# Shaping a minibinder against a bacterial ABC transport lipoprotein

Our target is a bacterial protein containing an ABC-type transport auxiliary lipoprotein component domain. Its binding site centres on a strand and the loop leading into it, with a helical patch and parts of other strands alongside.

The target sequence, possibly one domain of the protein: MKLLLPLVAITLLSACAGNAQVNYYQVSMPLAAATAVSETQGTLPLQLQPVKVANYLNGAGLVMQRSEVELVVASRNLWADALDQQLYRLLAEQIRARLPGIPVATATDPAAIRLHLTIDRFHAQANGNAVISGFYSLDAPKGRITQSFSYQRPLDADGYPALVRALSHSWQQLVSDLIVHIEQQYL

Our starting binder, 69 residues long: MLEKMGEDEYVYFQFKKDGEEIVISLTKKHFEDEKIRKEVREMMREGELLEIDSPPGVSKEEVLERIES

Predicted structure:
């Protein structure tokens, strides 16, 4: 009887510790396929540089703001793969689908228009919004254009699934605006 | 101090506290706010500082000096 009581206690502690679940998320483009195909044509290739994210976004955990300056990195709600890689793939896919008349460089080309995208914020805010902020630049032989951005979107529910939905919608808006600015380089 | 830091740049402090990973994200303007510097100092006492990530031209030593001022 004495031996059974400590064994039960050990078993209960193990059960509690062992039941933690990890959830994995991906950024998505929530609209049905990008249906607005641009008629823009051009001969200058576009080269998409790797997406840069702030160092705190290089970890796997989804991020939530707790105060004006404090961010909490989730330990059990994780990006399924690196955020910078997800964003690069989504952006490249959208550019190819929506700008079929613009060549995309597959190797370094000094004549290419180079697109640089930097993400500084990609998280839940304390006020119940999601934020995506940063800047992008289009670097062409004629000159460089830089545009800062900040997209905020309310979460439609509590929790990380709602955060990912809001971030994905804001990402779509950023991609749409970026495509407009790319088109302008060819006018 | 922090003269090479751009207005749209961030310094990130990564902490471990009570099993949580916590990041404090400061703009240049936040460094001017004594309440925020105090909040960082309190986190340094309560948690374990893992890393300071600063923009080019802004050293960890310069950042720490500003926080302690």
């Amino acid at each position: 009887m004495k031996l059974l009581l400590p064994l039960v206690a050990i078993t209960l502690l193990s059960a509690c510790a062992g039941n933690a679940q990890v959830n994995y998320y991906q950024v998505s483009m929530p609209l049905a396929a990008a249906t607005a195909v641009s008629e823009t044509q051009g001969t200058l290739p576009l080269q998409l540089q790797p997406v840069k994210v702030a160092n705190y976004l290089n970890g796997a955990g989804l991020v939530m703001q707790r105060s004006e300056v404090e961010l909490v990195v989730a330990s059990r709600n994780l990006w399924a793969d690196a955020l910078d890689q997800q964003l690069y793939r989504l952006l490249a896919e959208q550019i190819r689908a929506r700008l079929p008349g613009i060549p995309v460089a597959t190797a370094t080309d000094p004549a290419a228009i180079r697109l640089h995208l930097t993400i500084d914020r990609f998280h839940a805010q304390a006020n119940g919004n999601a934020v995506i902020s940063g800047f992008y630049s289009l670097d062409a032989p004629k000159g460089r254009i830089t545009q800062s951005f900040s997209y905020q979107r309310p979460l439609d529910a509590d929790g990380y699934p709602a955060l990912v939905r809001a971030l994905s919608h804001s990402w779509q808006q950023l991609v749409s605006d970026l495509i407009v600015h790319i088109e302008q380089q060819y006018l | 101090m922090l003269e090479k830091m751009g207005e749209d740049e961030y310094v990130y402090f990564q902490f471990k506290k009570d099993g949580e990973e916590i990041v404090i994200s400061l703009t240049k303007k936040h460094f001017e706010d004594e309440k925020i510097r105090k909040e960082v100092r309190e986190m340094m006492r309560e948690g374990e500082l893992l890393e300071i990530d600063s923009p080019p031209g802004v050293s960890k030593e310069e950042v720490l000096e500003r926080i302690e001022s």

The binder's second strand pairs with the target through backbone hydrogen bonds to target V69, L71 and V73. Each step changes the baseline, meaning the best design so far. All structures and effects here come from computational prediction, and none has been confirmed by experiment.

## I22->H

We begin in that second strand, where binder I22 rests against target E70. Histidine here is predicted to be severely damaging. It hydrogen-bonds to E70, but that apparently cannot replace the fit of a nonpolar, strand-favoring isoleucine.

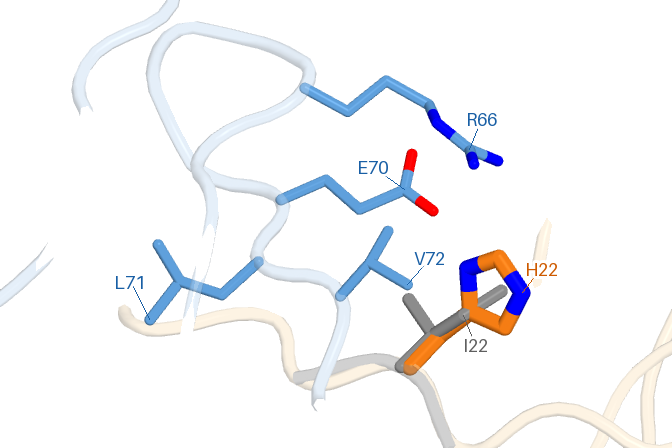
I22->H, with the old side chain gray, the new one orange, and target R66, E70, L71 and V72 blue. Throughout, dashed lines are the polar contacts of just the one model drawn; the discussion ignores those that don't recur across predictions.

## E21->V

Next door, binder E21 touches target V73 and pairs with its backbone. With valine, predicted affinity decreases. Both interactions survive, so the contacts leave this loss unexplained.

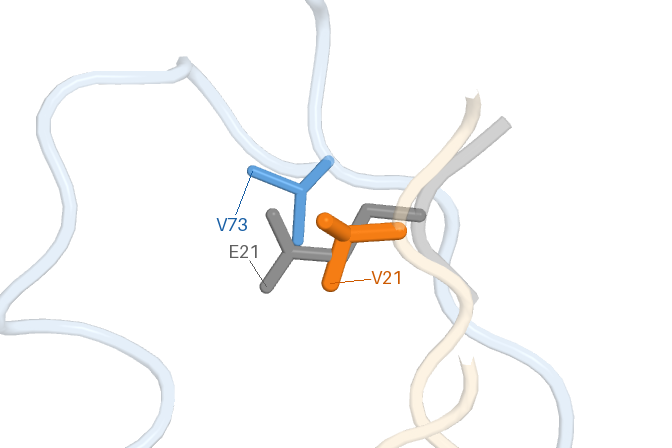
E21->V beside target V73.

## E21->R

Suppose we reverse the charge of that same glutamate beside target V73. Predicted binding is essentially unchanged, and E21 stays. Arginine keeps both V73 interactions, while binder Q14 meets target Y56 and binder Y10 leaves target D120. Negative charge seems dispensable here.

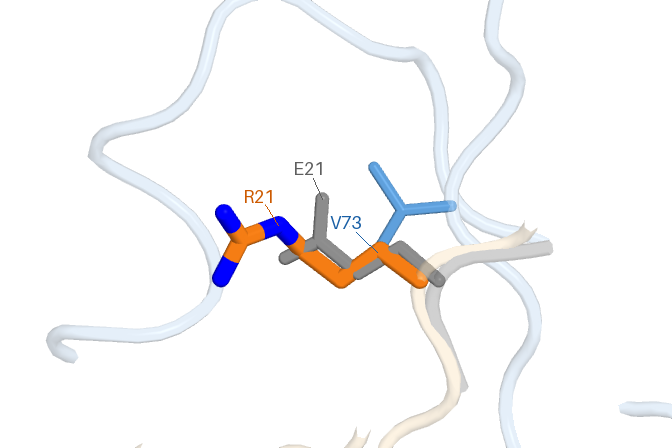
E21->R beside target V73.

## I22->E

Now binder I22, lying against target E70, becomes glutamate. We get a large predicted loss. No reliable binding pose emerges, so repulsion between the two glutamates is only a plausible guess.

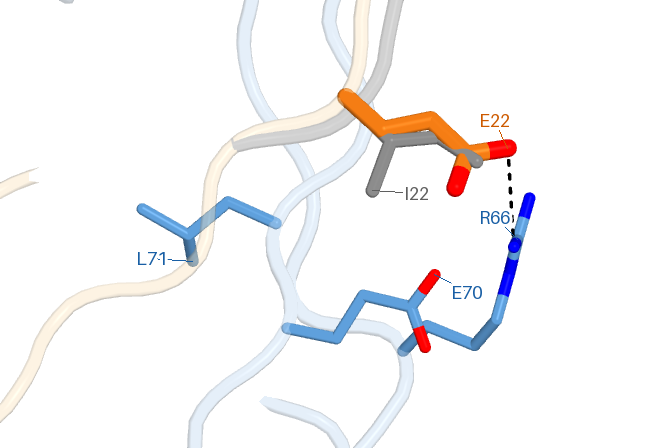
I22->E with target R66, E70 and L71.

## E21->F

This step puts an aromatic ring in place of binder E21, the partner of target V73. Predicted binding is sharply reduced. The V73 interactions persist, though binder Y10 loses target D120. Taken with valine and arginine, this suggests the position prefers a long, flexible, polar side chain.

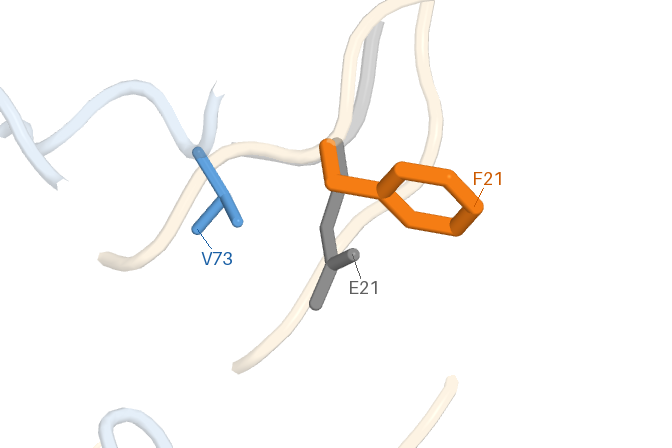
E21->F next to target V73.

## I22->Y

What about tyrosine where binder I22 meets target E70? Predicted affinity decreases steeply, and the complex cannot be modelled with confidence. Perhaps the ring is too bulky for a space that suits isoleucine.

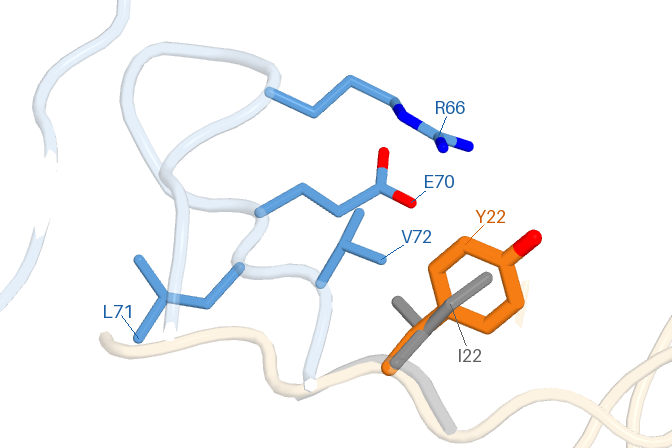
I22->Y among target R66, E70, L71 and V72.

## D53->E

In the binder's third strand, D53 touches and hydrogen-bonds to target N55. Lengthening it by one carbon is predicted to be advantageous, and E53 enters the baseline. Glutamate contacts both target A54 and N55 and bonds to the N55 backbone, while binder E20 picks up target V72. The extra reach probably positions the carboxylate better.

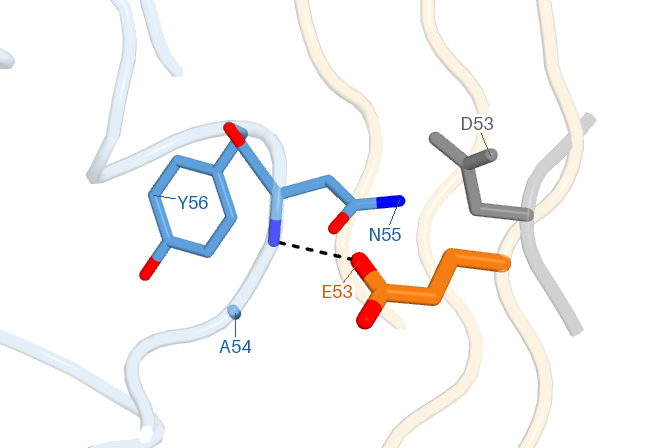
D53->E with target A54, N55 and Y56.

## H30->L

Binder H30, in the first helix, hydrogen-bonds to target E68 and leans on V69. Replacing it with leucine brings a predicted loss. Leucine only grazes those residues, and its inability to make the hydrogen bond is a likely cause.

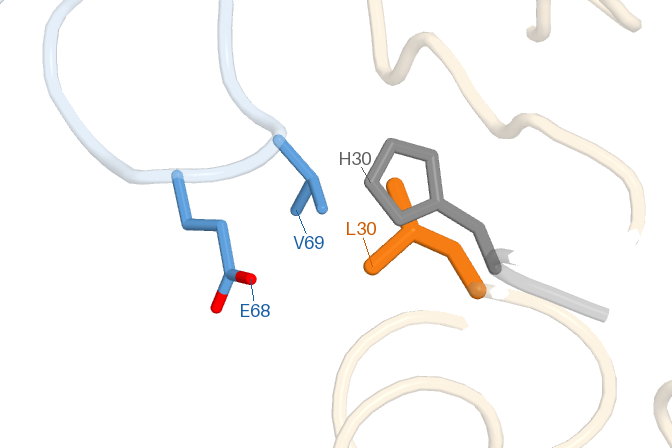
H30->L facing target E68 and V69.

## E51->S

In the baseline, binder E51 also hydrogen-bonds to target N55 from the third strand. Shortening it to serine is predicted to be tolerated, without advantage, so we keep E51. Serine makes no lasting target contact, suggesting that this bond contributes little.

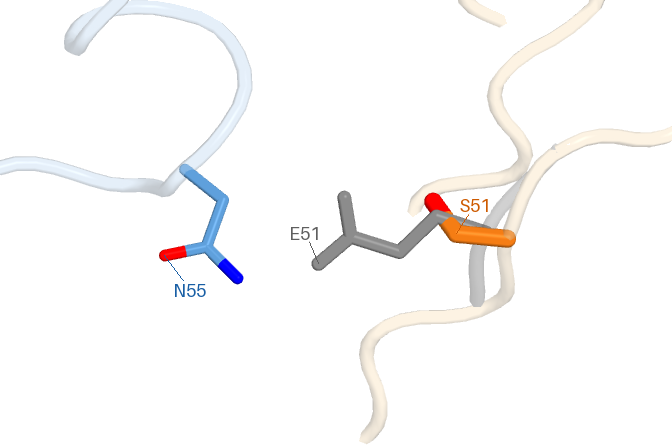
E51->S near target N55.

## H30->V

Back at binder H30, which engages target E68 and V69, we try valine. Predicted binding is greatly reduced. Valine hardly reaches either residue, and being shorter and less suited to a helix may explain why it fares worse than leucine.

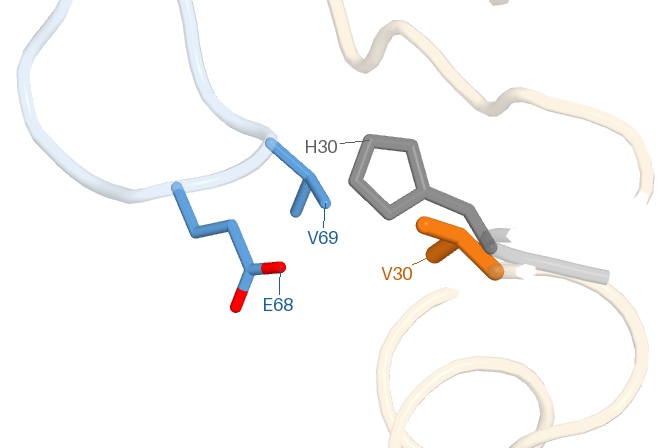
H30->V facing target E68 and V69.

## I22->P

Proline now replaces binder I22 against target E70. The predicted loss is large. Contact with E70 remains, but binder E21 loses both its backbone bond and its packing with target V73, and binder E20 leaves target V72. Proline's constrained backbone probably distorts the pairing strand.

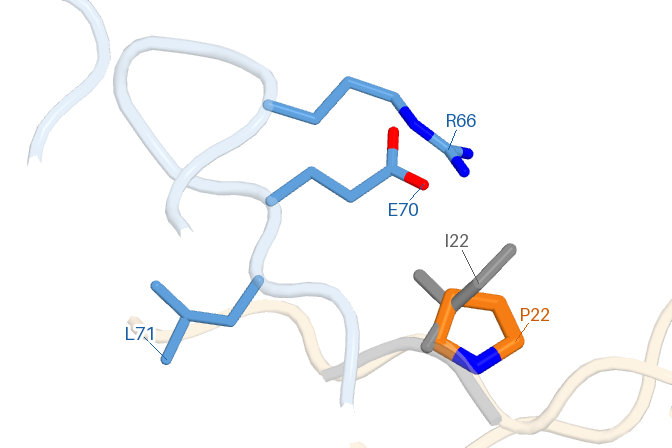
I22->P with target R66, E70 and L71.

## E53->K

Binder E53 touches target A54 and N55 and bonds to the N55 backbone. Switching to lysine is predicted to be highly damaging. Lysine retains only the packing against N55. Binder Y12 also loses its contact with target A54 and its hydrogen bond to the target D120 backbone, and binder E20 loses target V72. Presumably an amine cannot stand in for the hydrogen-bond-accepting carboxylate.

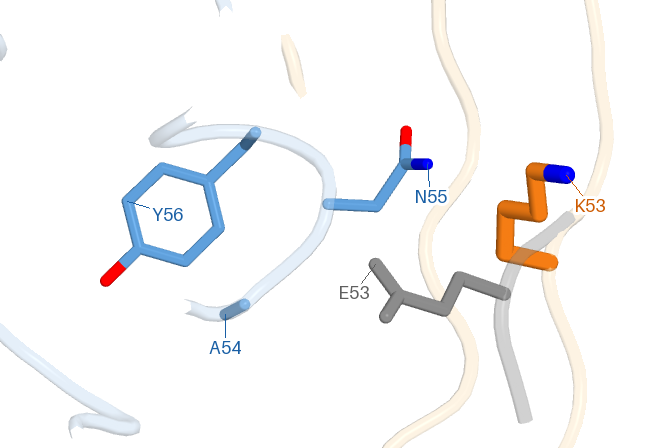
E53->K with target A54, N55 and Y56.

## V23->F

Binder V23 sits against target Y56 and L71, pairing with the L71 backbone. With phenylalanine, predicted affinity is about level, so valine stays. The ring keeps those interactions and adds target V73, and binder E39 bonds to target S67. However, binder Y12 and E51 lose hydrogen bonds and binder E20 leaves target V72, so the changes may cancel.

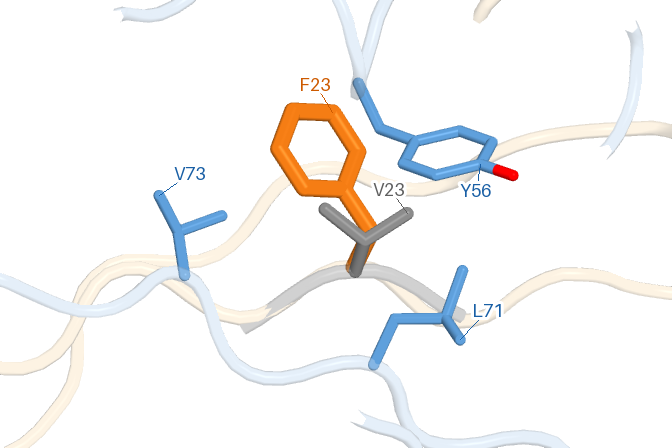
V23->F among target Y56, L71 and V73.

## E53->A

Here we trim binder E53, with its hold on target A54 and N55, to alanine. Predicted affinity decreases markedly. Alanine touches only N55, without the hydrogen bond, and binder Y10 loses target R121. Together with lysine, this points to the value of a well-placed carboxylate.

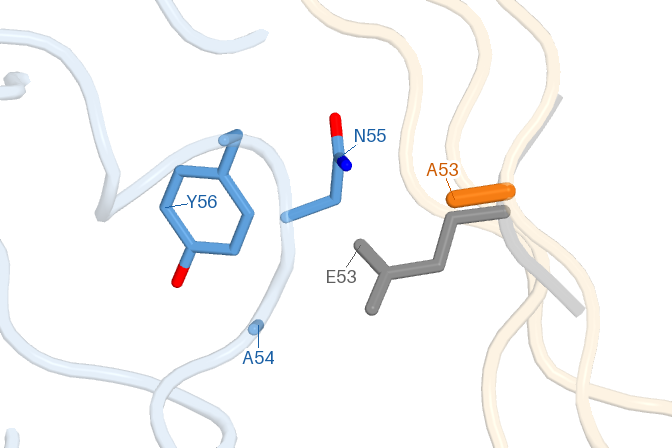
E53->A with target A54, N55 and Y56.

## H30->R

Arginine takes the place of binder H30, which bonds to target E68 and touches V69. The result is a large predicted loss. Arginine still touches V69 but bonds to the E68 backbone, and binder Y10 loses target R121. Histidine's particular geometry seems to matter more than an opposite charge near E68.

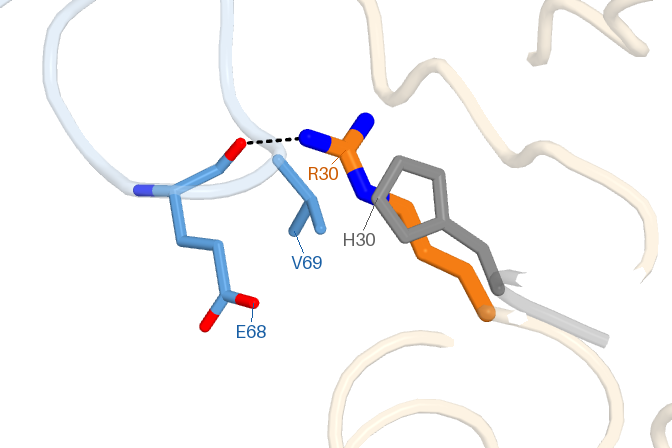
H30->R facing target E68 and V69.

## Y10->F

Binder Y10 lies in a loop against target D120 and R121, and this replacement removes its hydroxyl. Predicted binding is improved, so F10 joins E53 in the baseline. Phenylalanine touches the same residues, so the contacts offer no explanation. Possibly the hydroxyl was costly to withdraw from water.

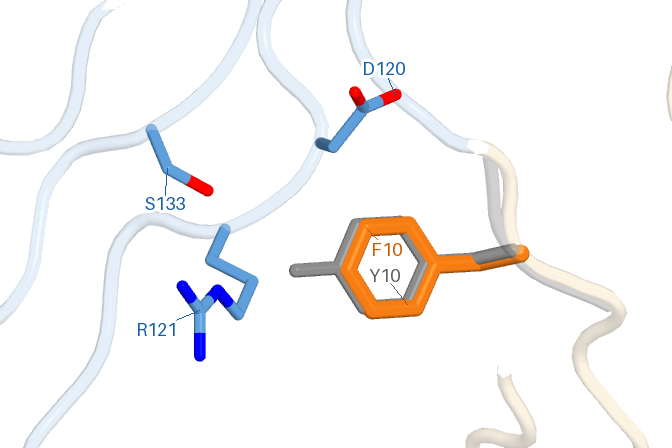
Y10->F with target D120, R121 and S133.

## Y12->F

In the first strand, binder Y12 contacts target A54 and Y56 and hydrogen-bonds to the D120 backbone. Phenylalanine gives a predicted gain and is carried forward. The ring keeps A54 and Y56 and now rests against D120, while binder S25 gains packing with target L71. Nonpolar fit may be worth more here than the lost bond.

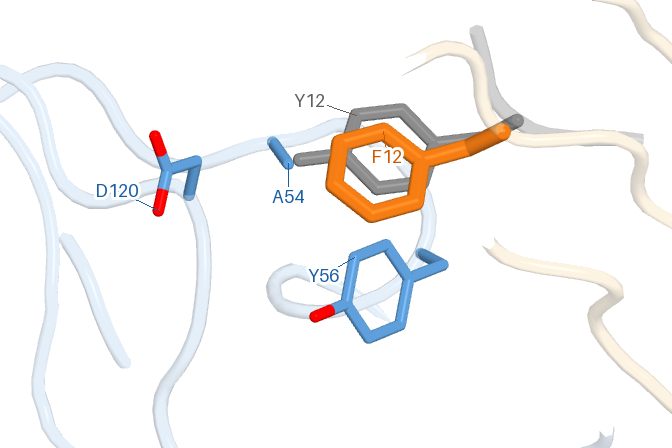
Y12->F with target A54, Y56 and D120.

## I36->W

From the second helix, binder I36 touches target V69. Enlarging it to tryptophan is predicted to be tolerated but no better, and the baseline stands. Tryptophan reaches target E68 as well as V69, while binder S25 loses its packing with target L71, perhaps an even trade.

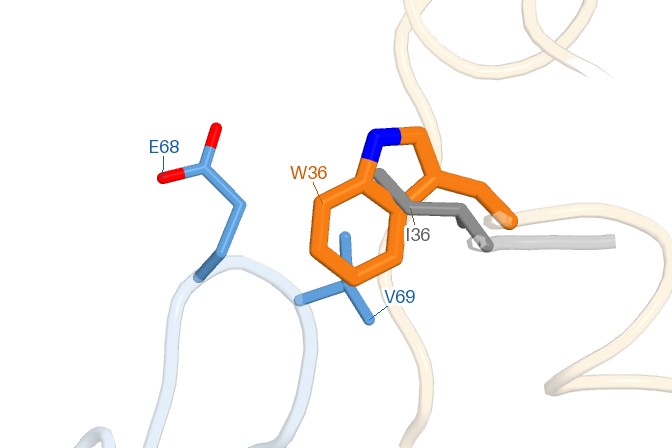
I36->W beside target E68 and V69.

## D53->E + Y10->F + Y12->F

The best design overall carries these three replacements. Its predicted binding is greatly improved over the start, and its interface is modelled with confidence.

Its sequence: MLEKMGEDEFVFFQFKKDGEEIVISLTKKHFEDEKIRKEVREMMREGELLEIESPPGVSKEEVLERIES

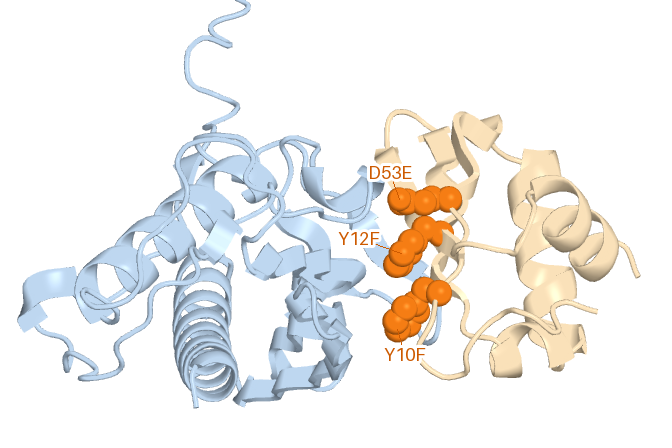
The whole final complex, with the target pale blue, the binder pale orange, and the side chains changed from the start as orange spheres.

So what does this target want? The predictions favor a binder strand whose positions 21, 23 and 25 pair with the backbone of target V73, L71 and V69. Along it, they favor isoleucine at 22 over histidine, glutamate, tyrosine or proline, and a long polar residue at 21 over valine or phenylalanine. Binder E20 forms a salt bridge with target R66, and binder I24 and L26 cover target V69, though none of these three is tested.

Around that strand, the predictions favor histidine at binder position 30, facing target E68 and V69, with leucine, valine and arginine to be avoided. At binder position 53 they favor glutamate, which reaches the target N55 backbone, over aspartate, and strongly over lysine or alanine. At binder positions 10 and 12, phenylalanine is preferred to tyrosine against target D120, R121, A54 and Y56. Extra bulk at binder 23 or 36, or serine at 51, makes little predicted difference. All the predicted gains come from small adjustments to side chains already at the interface.